# Refining an antibody against a bacterial ABM domain

The starting design is an antibody Fv that sits across helices, a loop and a strand of its target, a bacterial ABM domain-containing protein. All structures and binding effects described here are computed, not measured.

Target sequence: MSIWVILKSQVKSEKYDDLMGFLEKNLPRVRSFPGCFGVSVQRSSDDRTMLFQERWLSRSHHESYLESISQNGVMEALAGFLEKPPEILYLEDVDI

Starting design: VH: EVQLVESGGGLVQPGGSLRLSCAASGFTFSISIIHWVRQAPGKGLEWVASIDPKEGSTYYADSVKGRFTISADTSKNTAYLQMNSLRAEDTAVYYCARFHVFIGLDYWGQGTLVTVSS VL: DIQMTQSPSSLSASVGDRVTITCRASQSKDINVAWYQQKPGKAPKLLIYSNTNLLSGVPSRFSGSRSGTDFTLTISSLQPEDFATYYCQQEDWYLSTFGQGTKVEIK

Predicted complex (target, then binder):
């Protein structure tokens, strides 16, 4: 079944605008990657927390995406805007 | 296949020096963060040093700061740990490991033993 | 800097037992934890990252959880191959902090 992937990240001081520029160029690649159904991005009011809410066909499809960006340097470029490794949650819908 | 192979361990007298190597393959070394972690006989894991080869940034545990130097040669896909002014308490198996940016220390070498003894 | 205090330092258990290991962070900052398994003479093996995520190939009897500054590794039904030493580690790209370890021994 399809899943939610939540990435909770902490943005480096004064890197928010640069990160926005990076995301504008790179999010279309995520949204077009096999198994991605969508990505939305939210921020806290102080620009220090950024949340990526993603819908994927499976955890394996998301892991394939992470592998792809670890080989081409995109993951490391993204890491340059962050204070620490993001928290990653793999979540299923609850039928209620 | 990701591999990390440590070498350069051995017996050395207190005050001596050794250089450890960590040969890497199966991943893009030049943009990967490499850690050295040690384990004294019968003891737990202790982080020693790390390097980001892309930026040349280096980080050290307080217990080794000023005595150990971590470096990398991206043309050889190899990280190094230069250990100077060795002490008996530096006796340990030394592991190198890759830090996967989102996952952590997912691949480890098999370790190399350093024994500091008279 | 952050210290990780791991408990217990050792425990004895039987096959089939539920085993719980706890790691406490010294600060209330937002941190994430990984869990490692190590068998004698072997390198540590990553089991869990980002508090709760099992690495591919890790059996589903392993689980991780977080409550404030307390992080827990649970083995729901201990198997013979699970007798090992377990370490928590505060996740940081550059500055790693390990707990002291928990040795799980056969009763």
């Amino acid at each position: 079944m399809s899943i939610w992937v939540i990435l909770k990240s902490q943005v480096k001081s004064e890197k928010y605008d640069d990160l926005m520029g990076f995301l504008e160029k790179n999010l279309p690649r995520v949204r077009s990657f096999p198994g991605c159904f969508g990505v939305s991005v939210q921020r806290s009011s102080d620009d220090r927390t950024m949340l990526f809410q993603e819908r994927w066909l499976s955890r394996s499809h998301h892991e394939s995406y992470l592998e792809s960006i670890s080989q081409n340097g995109v993951m490391e470029a993204l890491a340059g805007f962050l204070e620490k490794p993001p928290e990653i949650l793999y979540l299923e819908d609850v039928d209620i | 296949e990701v591999q990390l192979v440590e070498s350069g361990g051995g017996l050395v007298q207190p005050g001596g020096s050794l250089r450890l190597s960590c040969a890497a393959s199966g991943f893009t070394f030049s943009i990967s963060i490499i850690h050295w972690v040690r384990q004294a006989p019968g003891k737990g894991l202790e982080w020693v040093a790390s390097i980001d080869p892309k930026e040349g940034s280096t980080y050290y545990a307080d217990s080794v700061k000023g005595r150990f130097t971590i470096s990398a040669d991206t043309s050889k896909n190899t990280a190094y740990l230069q250990m100077n002014s060795l002490r008996a308490e530096d006796t340990a198996v030394y592991y190198c490991a890759r830090f996967h940016v989102f996952i952590g220390l997912d691949y480890w070498g098999q370790g190399t033993l350093v024994t500091v003894s008279s | 800097d952050i210290q990780m205090t791991q408990s217990p330092s050792s425990l004895s258990a039987s096959v089939g037992d539920r085993v719980t290991i706890t790691c406490r962070a010294s600060q209330s900052k937002d941190i994430n934890v990984a869990w490692y398994q190590q068998k004698p003479g072997k390198a540590p093996k990553l089991l869990i990252y980002s508090n709760t995520n099992l690495l591919s190939g890790v059996p589903s009897r392993f689980s991780g959880s977080r409550s404030g500054t307390d992080f827990t590794l649970t083995i729901s039904s201990l198997q013979p191959e699970d007798f090992a030493t377990y370490y928590c580690q505060q996740e940081d790209w550059y500055l790693s902090t390990f707990g002291q370890g928990t040795k799980v021994e056969i009763k």

Residues are numbered sequentially along each chain. Heavy F102 rests against target L66, M75, L78, P86 and I88, with heavy H100 and V101 also on M75. Light S50 and N53 hydrogen-bond to the backbone of target I88, light Y49 and L54 to target R59, and light W93 lies along target A79 and L82 to P85.

Each variant is compared with its parent, the best design so far.

## The hydrophobic patch and its surroundings

If the binder carried heavy F102E/light Y49R, would it bind more strongly? No, it is predicted to weaken greatly. No reliable pose emerges, so explanations are tentative. Glutamate would put a charge where heavy F102 meets hydrophobic side chains, and arginine would replace a hydrogen-bond partner of target R59 with a like charge.

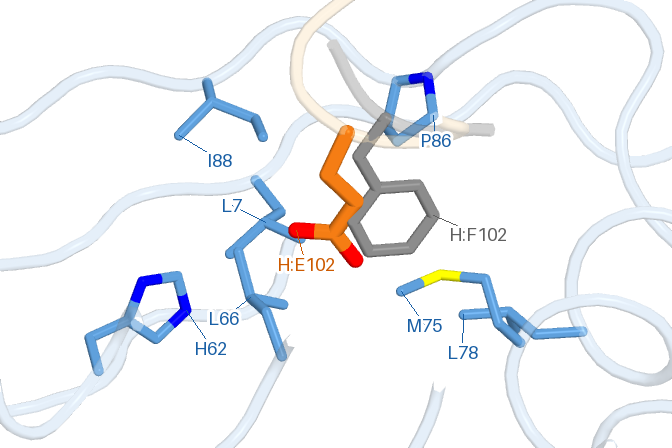
Heavy F102E near target L66, M75, L78, P86 and I88, with the old side chain gray, the new one orange and target residues blue. Each close-up shows one of several predicted models, with close polar atoms joined by dashes; the text goes by what most predictions agree on, which may be fewer bonds.

Does heavy F99I/light S50Y outperform the parent? No, it is predicted to underperform. Heavy 99 loses hold of target P85. The light tyrosine lies against target P86 and E87 but lacks serine's bond to the I88 backbone, and light N32 leaves E87. The added surface apparently does not cover these losses.

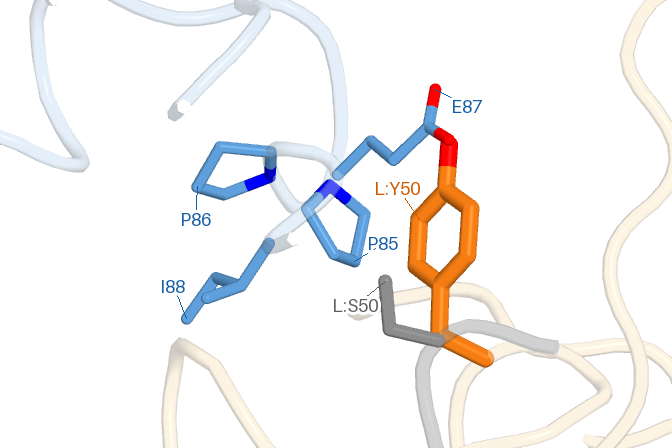
Light S50Y beside target P85, P86, E87 and I88.

Would heavy I31A/light N51Y make this a weaker binder? Yes, a weaker one is predicted. The alanine still touches target E76, the tyrosine gains a hydrogen bond to target E87, and heavy K54 forms a salt bridge with E76. Light N32 loses E87, but otherwise the contacts do little to explain the decline.

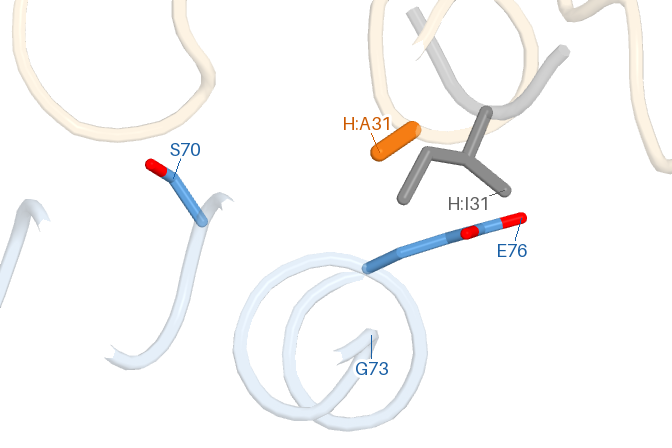
Heavy I31A with target S70, G73 and E76.

What happens with light S50N alone? Predicted binding gets much weaker. Serine bonds to the target I88 backbone, whereas asparagine yields no trustworthy pose. Both are polar, so this site probably demands serine's small size and precise reach.

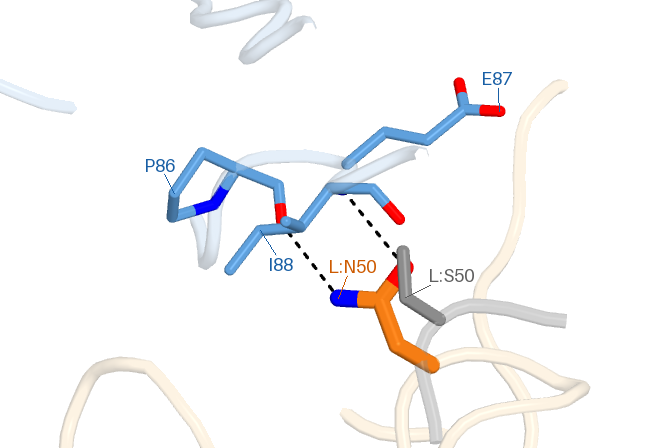
Light S50N next to target P86, E87 and I88.

Would light Y49M/D92N strengthen binding? No, it is expected to weaken sharply, with no convincing pose. Methionine lacks the hydroxyl that light Y49 offers target R59, while light D92 only grazes target P85. That makes the tyrosine's loss the likelier cause, though the two are not separated.

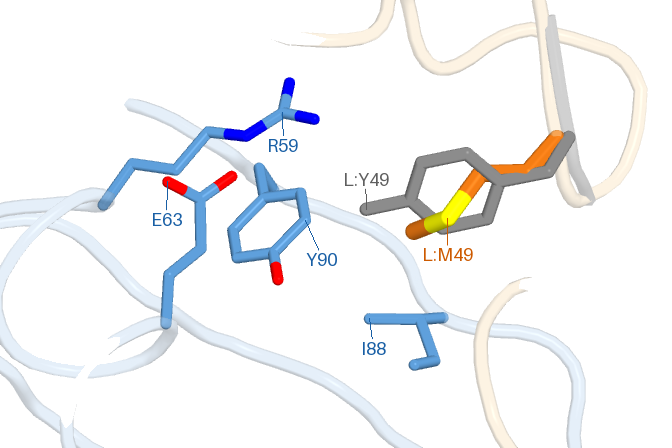
Light Y49M with target R59, E63, I88 and Y90.

## Around target E76 and P85

Does heavy D52R/light E91Q outperform the parent? Yes, it is predicted to, and it becomes the new parent. The CDR-H2 aspartate has no steady contact, whereas arginine forms a salt bridge with target E76 and bonds to its backbone. Light 91 still just brushes target P85, and light W93 gains bonds to the target L82 and E83 backbone. Both changes remove negative charge, which may suit these acidic surroundings, but neither is tested alone.

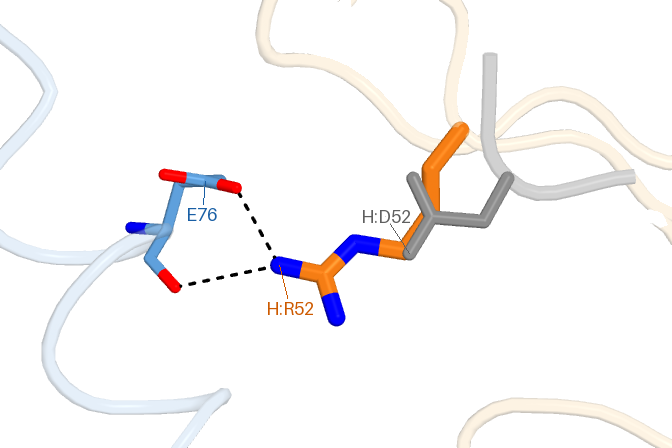
Heavy D52R and target E76.

Might light N32Y/N51H make the binder weaker? Yes, the prediction is weaker. The CDR-L1 tyrosine extends its contact from target E87 to the whole stretch from K84, and the histidine bonds to E87. However, heavy I31 and R52 lose packing on target Q71 and E76, so extra bulk here may unseat the heavy chain.

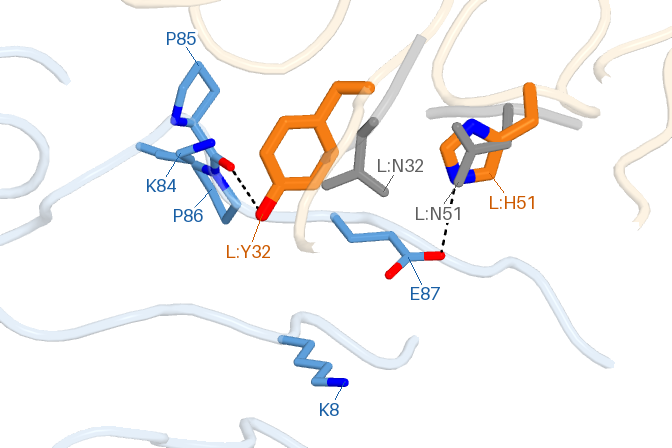
Light N32Y/N51H with target K8, K84, P85, P86 and E87.

What happens if we go with heavy F99L/light D92S? Predicted binding improves, and this variant takes over as parent. Both old CDR3 residues only skim target P85; the serine still does, and the leucine has no lasting contact. Heavy K54 gains a salt bridge to target E76, while light W93 loses its new backbone bonds. The contacts give no clear reason, though removing an acid near target E83 may help.

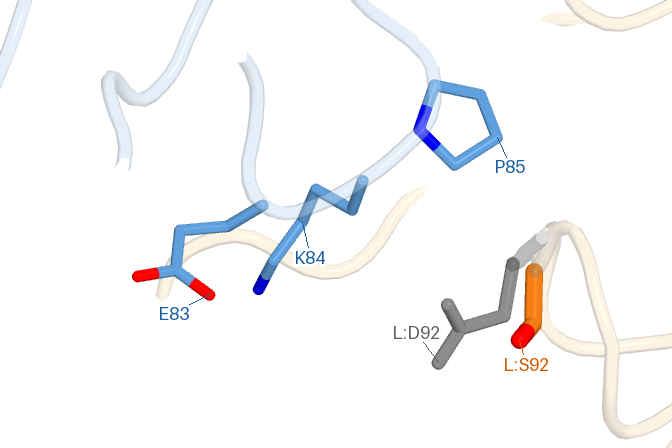
Light D92S near target E83, K84 and P85.

## The CDR-L2 region and CDR-H2

If the binder carried light Y49L/S50T, would it hold more tightly? No, it is predicted to bind far more weakly. Leucine hardly reaches target R59, and threonine touches target E87 without bonding to the I88 backbone. New heavy-chain contacts, including a salt bridge from R98 to target E67, seem unable to replace the two hydrogen bonds.

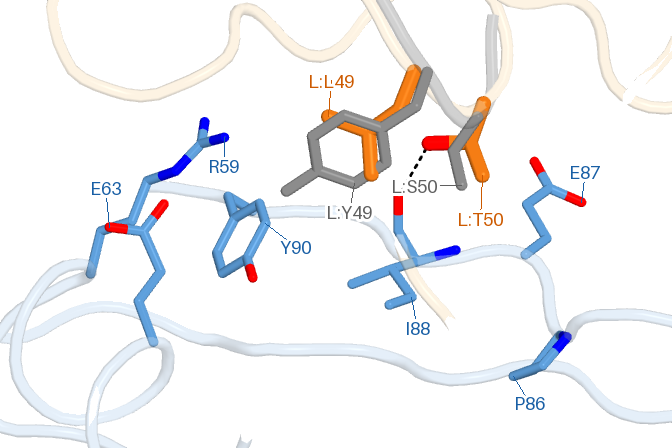
Light Y49L/S50T with target R59, E63, P86, E87, I88 and Y90.

Does heavy R52H outperform the parent? No, they are predicted to perform alike, and the arginine stays. Histidine replaces the salt bridge to target E76 with a hydrogen bond and packing, while heavy K54 loses its own bridge. A polar partner for E76 appears sufficient here, even without a full positive charge.

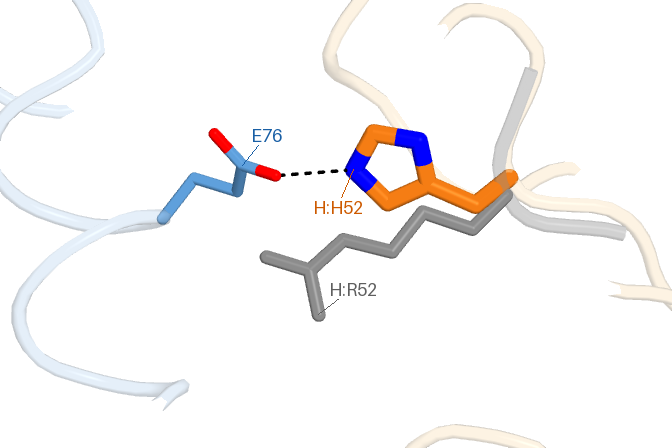
Heavy R52H beside target E76.

Would light Y49F/S50D leave us with a weaker binder? Yes, a much weaker one is expected. Phenylalanine keeps the ring but loses the hydrogen bond to target R59. Aspartate retains a bond to the target I88 backbone, yet sets a negative charge against target E87. Either could be costly.

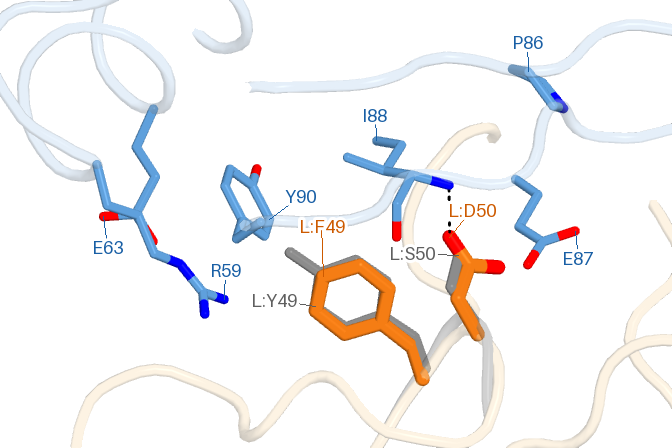
Light Y49F/S50D among target R59, E63, P86, E87, I88 and Y90.

What does light N53D do? Predicted binding drops steeply. Asparagine bonds to the target I88 backbone and rests on target Y90, but aspartate gives no dependable pose. The two have nearly the same shape, which points to the added charge or the loss of the amide's hydrogen-bond donor.

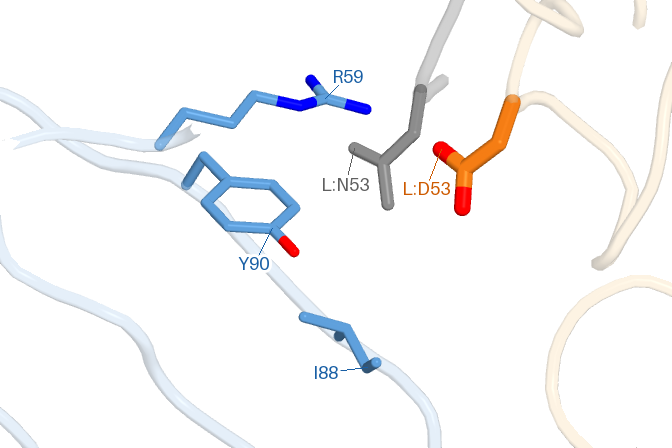
Light N53D with target R59, I88 and Y90.

Would binding get stronger with light S50F/N53Y? No, it is predicted to become far weaker, and no credible pose is found. Both small partners of the target I88 backbone become aromatic rings, which probably cannot fit so close to the strand.

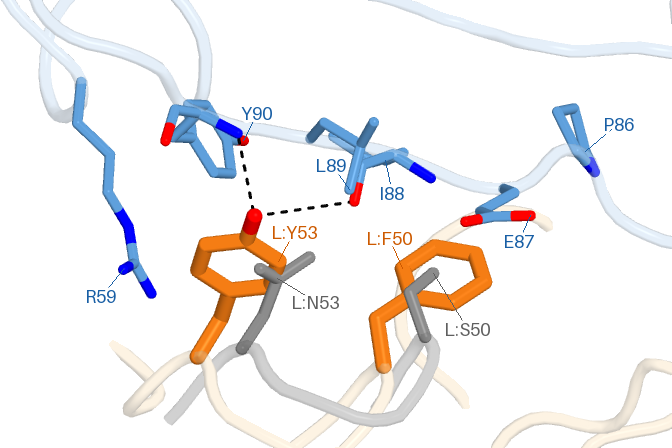
Light S50F/N53Y near target R59, I88, Y90 and neighboring residues.

Does light L54Y beat the parent? No, it is predicted to fall short. Its backbone still bonds to target R59, but light Y49 loses its bond to that arginine. The larger side chain may disturb the arrangement indirectly.

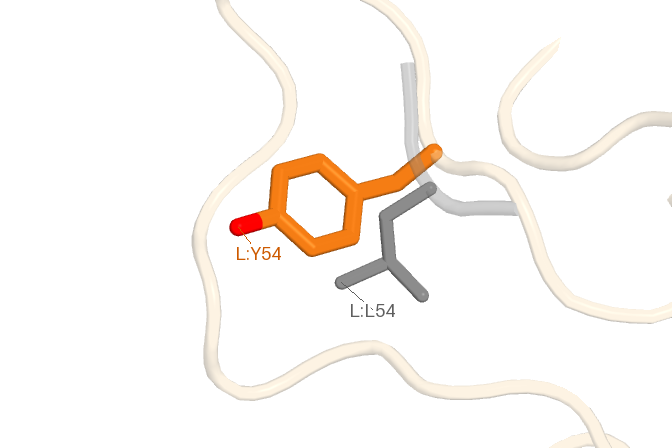
Light L54Y, with no target residue close enough to be drawn.

Might heavy E55R/light Q91L weaken the binder? Yes, considerably, according to the prediction. Arginine turns a like-charge encounter with target E76 into a salt bridge, and leucine settles on target P85. Yet heavy I31 and K54 both lose E76, with I31 moving to target Q71 and N72. The heavy loops may be displaced, although the contacts hardly explain so large a loss.

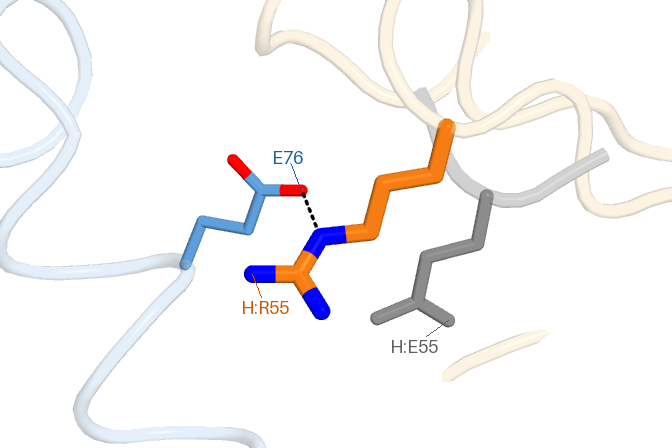
Heavy E55R and target E76.

## CDR-H3 and the strand beside it

What happens with heavy F102Y/light N53V? Predicted binding gets weaker. Tyrosine keeps the phenylalanine's hydrophobic contacts. Valine stays on target Y90 but cannot make the side-chain bond to the I88 backbone, and light Y49 lets go of target R59. The missing bonds are a plausible cause, though burying the new hydroxyl could also contribute.

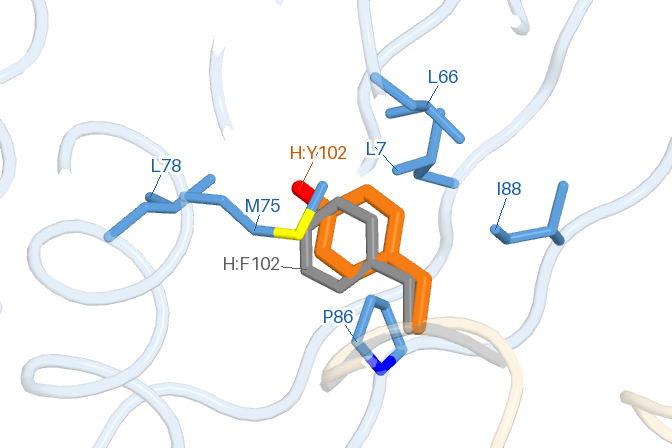
Heavy F102Y among target L7, L66, M75, L78, P86 and I88.

If the binder carried heavy V101L, would it bind more strongly? Yes, it is predicted to, and the change is kept. Valine touches target M75, while leucine reaches E76 as well, and heavy F102 regains contact with target L78. The longer hydrophobic side chain probably fills the space along this helix better.

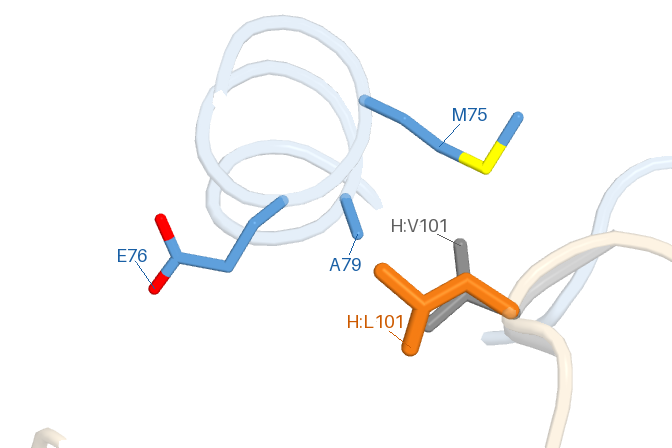
Heavy V101L against target M75, E76 and A79.

## The whole interface

The best design carries heavy D52R/F99L/V101L and light E91Q/D92S. It is predicted to bind far better than the start, with a confidently modelled interface.

Final design: VH: EVQLVESGGGLVQPGGSLRLSCAASGFTFSISIIHWVRQAPGKGLEWVASIRPKEGSTYYADSVKGRFTISADTSKNTAYLQMNSLRAEDTAVYYCARLHLFIGLDYWGQGTLVTVSS VL: DIQMTQSPSSLSASVGDRVTITCRASQSKDINVAWYQQKPGKAPKLLIYSNTNLLSGVPSRFSGSRSGTDFTLTISSLQPEDFATYYCQQQSWYLSTFGQGTKVEIK

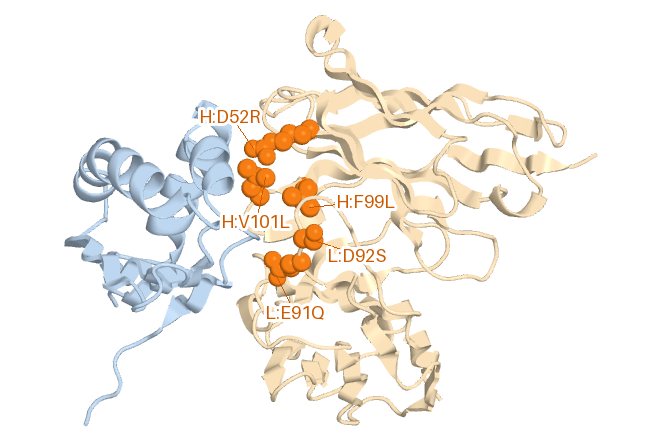
The final complex, with the target pale blue, the binder pale orange and side chains that differ from the start as orange spheres.

The predictions favor hydrophobic side chains on the patch around target M75: leucine at heavy 101 and phenylalanine at heavy 102. Target E76 suits arginine or histidine at heavy 52, with heavy K54 nearby. In the final model, heavy T28 also bonds to target Q71 and light W93 covers the loop leading to target P85, though neither is varied. Neutral polar residues at light 91 and 92 appear in the improved designs, each alongside a heavy-chain change.

The predictions are least forgiving at the target's I88 strand and R59. They favor serine at light 50 and asparagine at light 53 for the backbone hydrogen bonds, tyrosine at light 49 for the arginine, and leucine over tyrosine at light 54. They argue against acids or added bulk along this strand, and against trading its hydrogen bonds for extra contact elsewhere.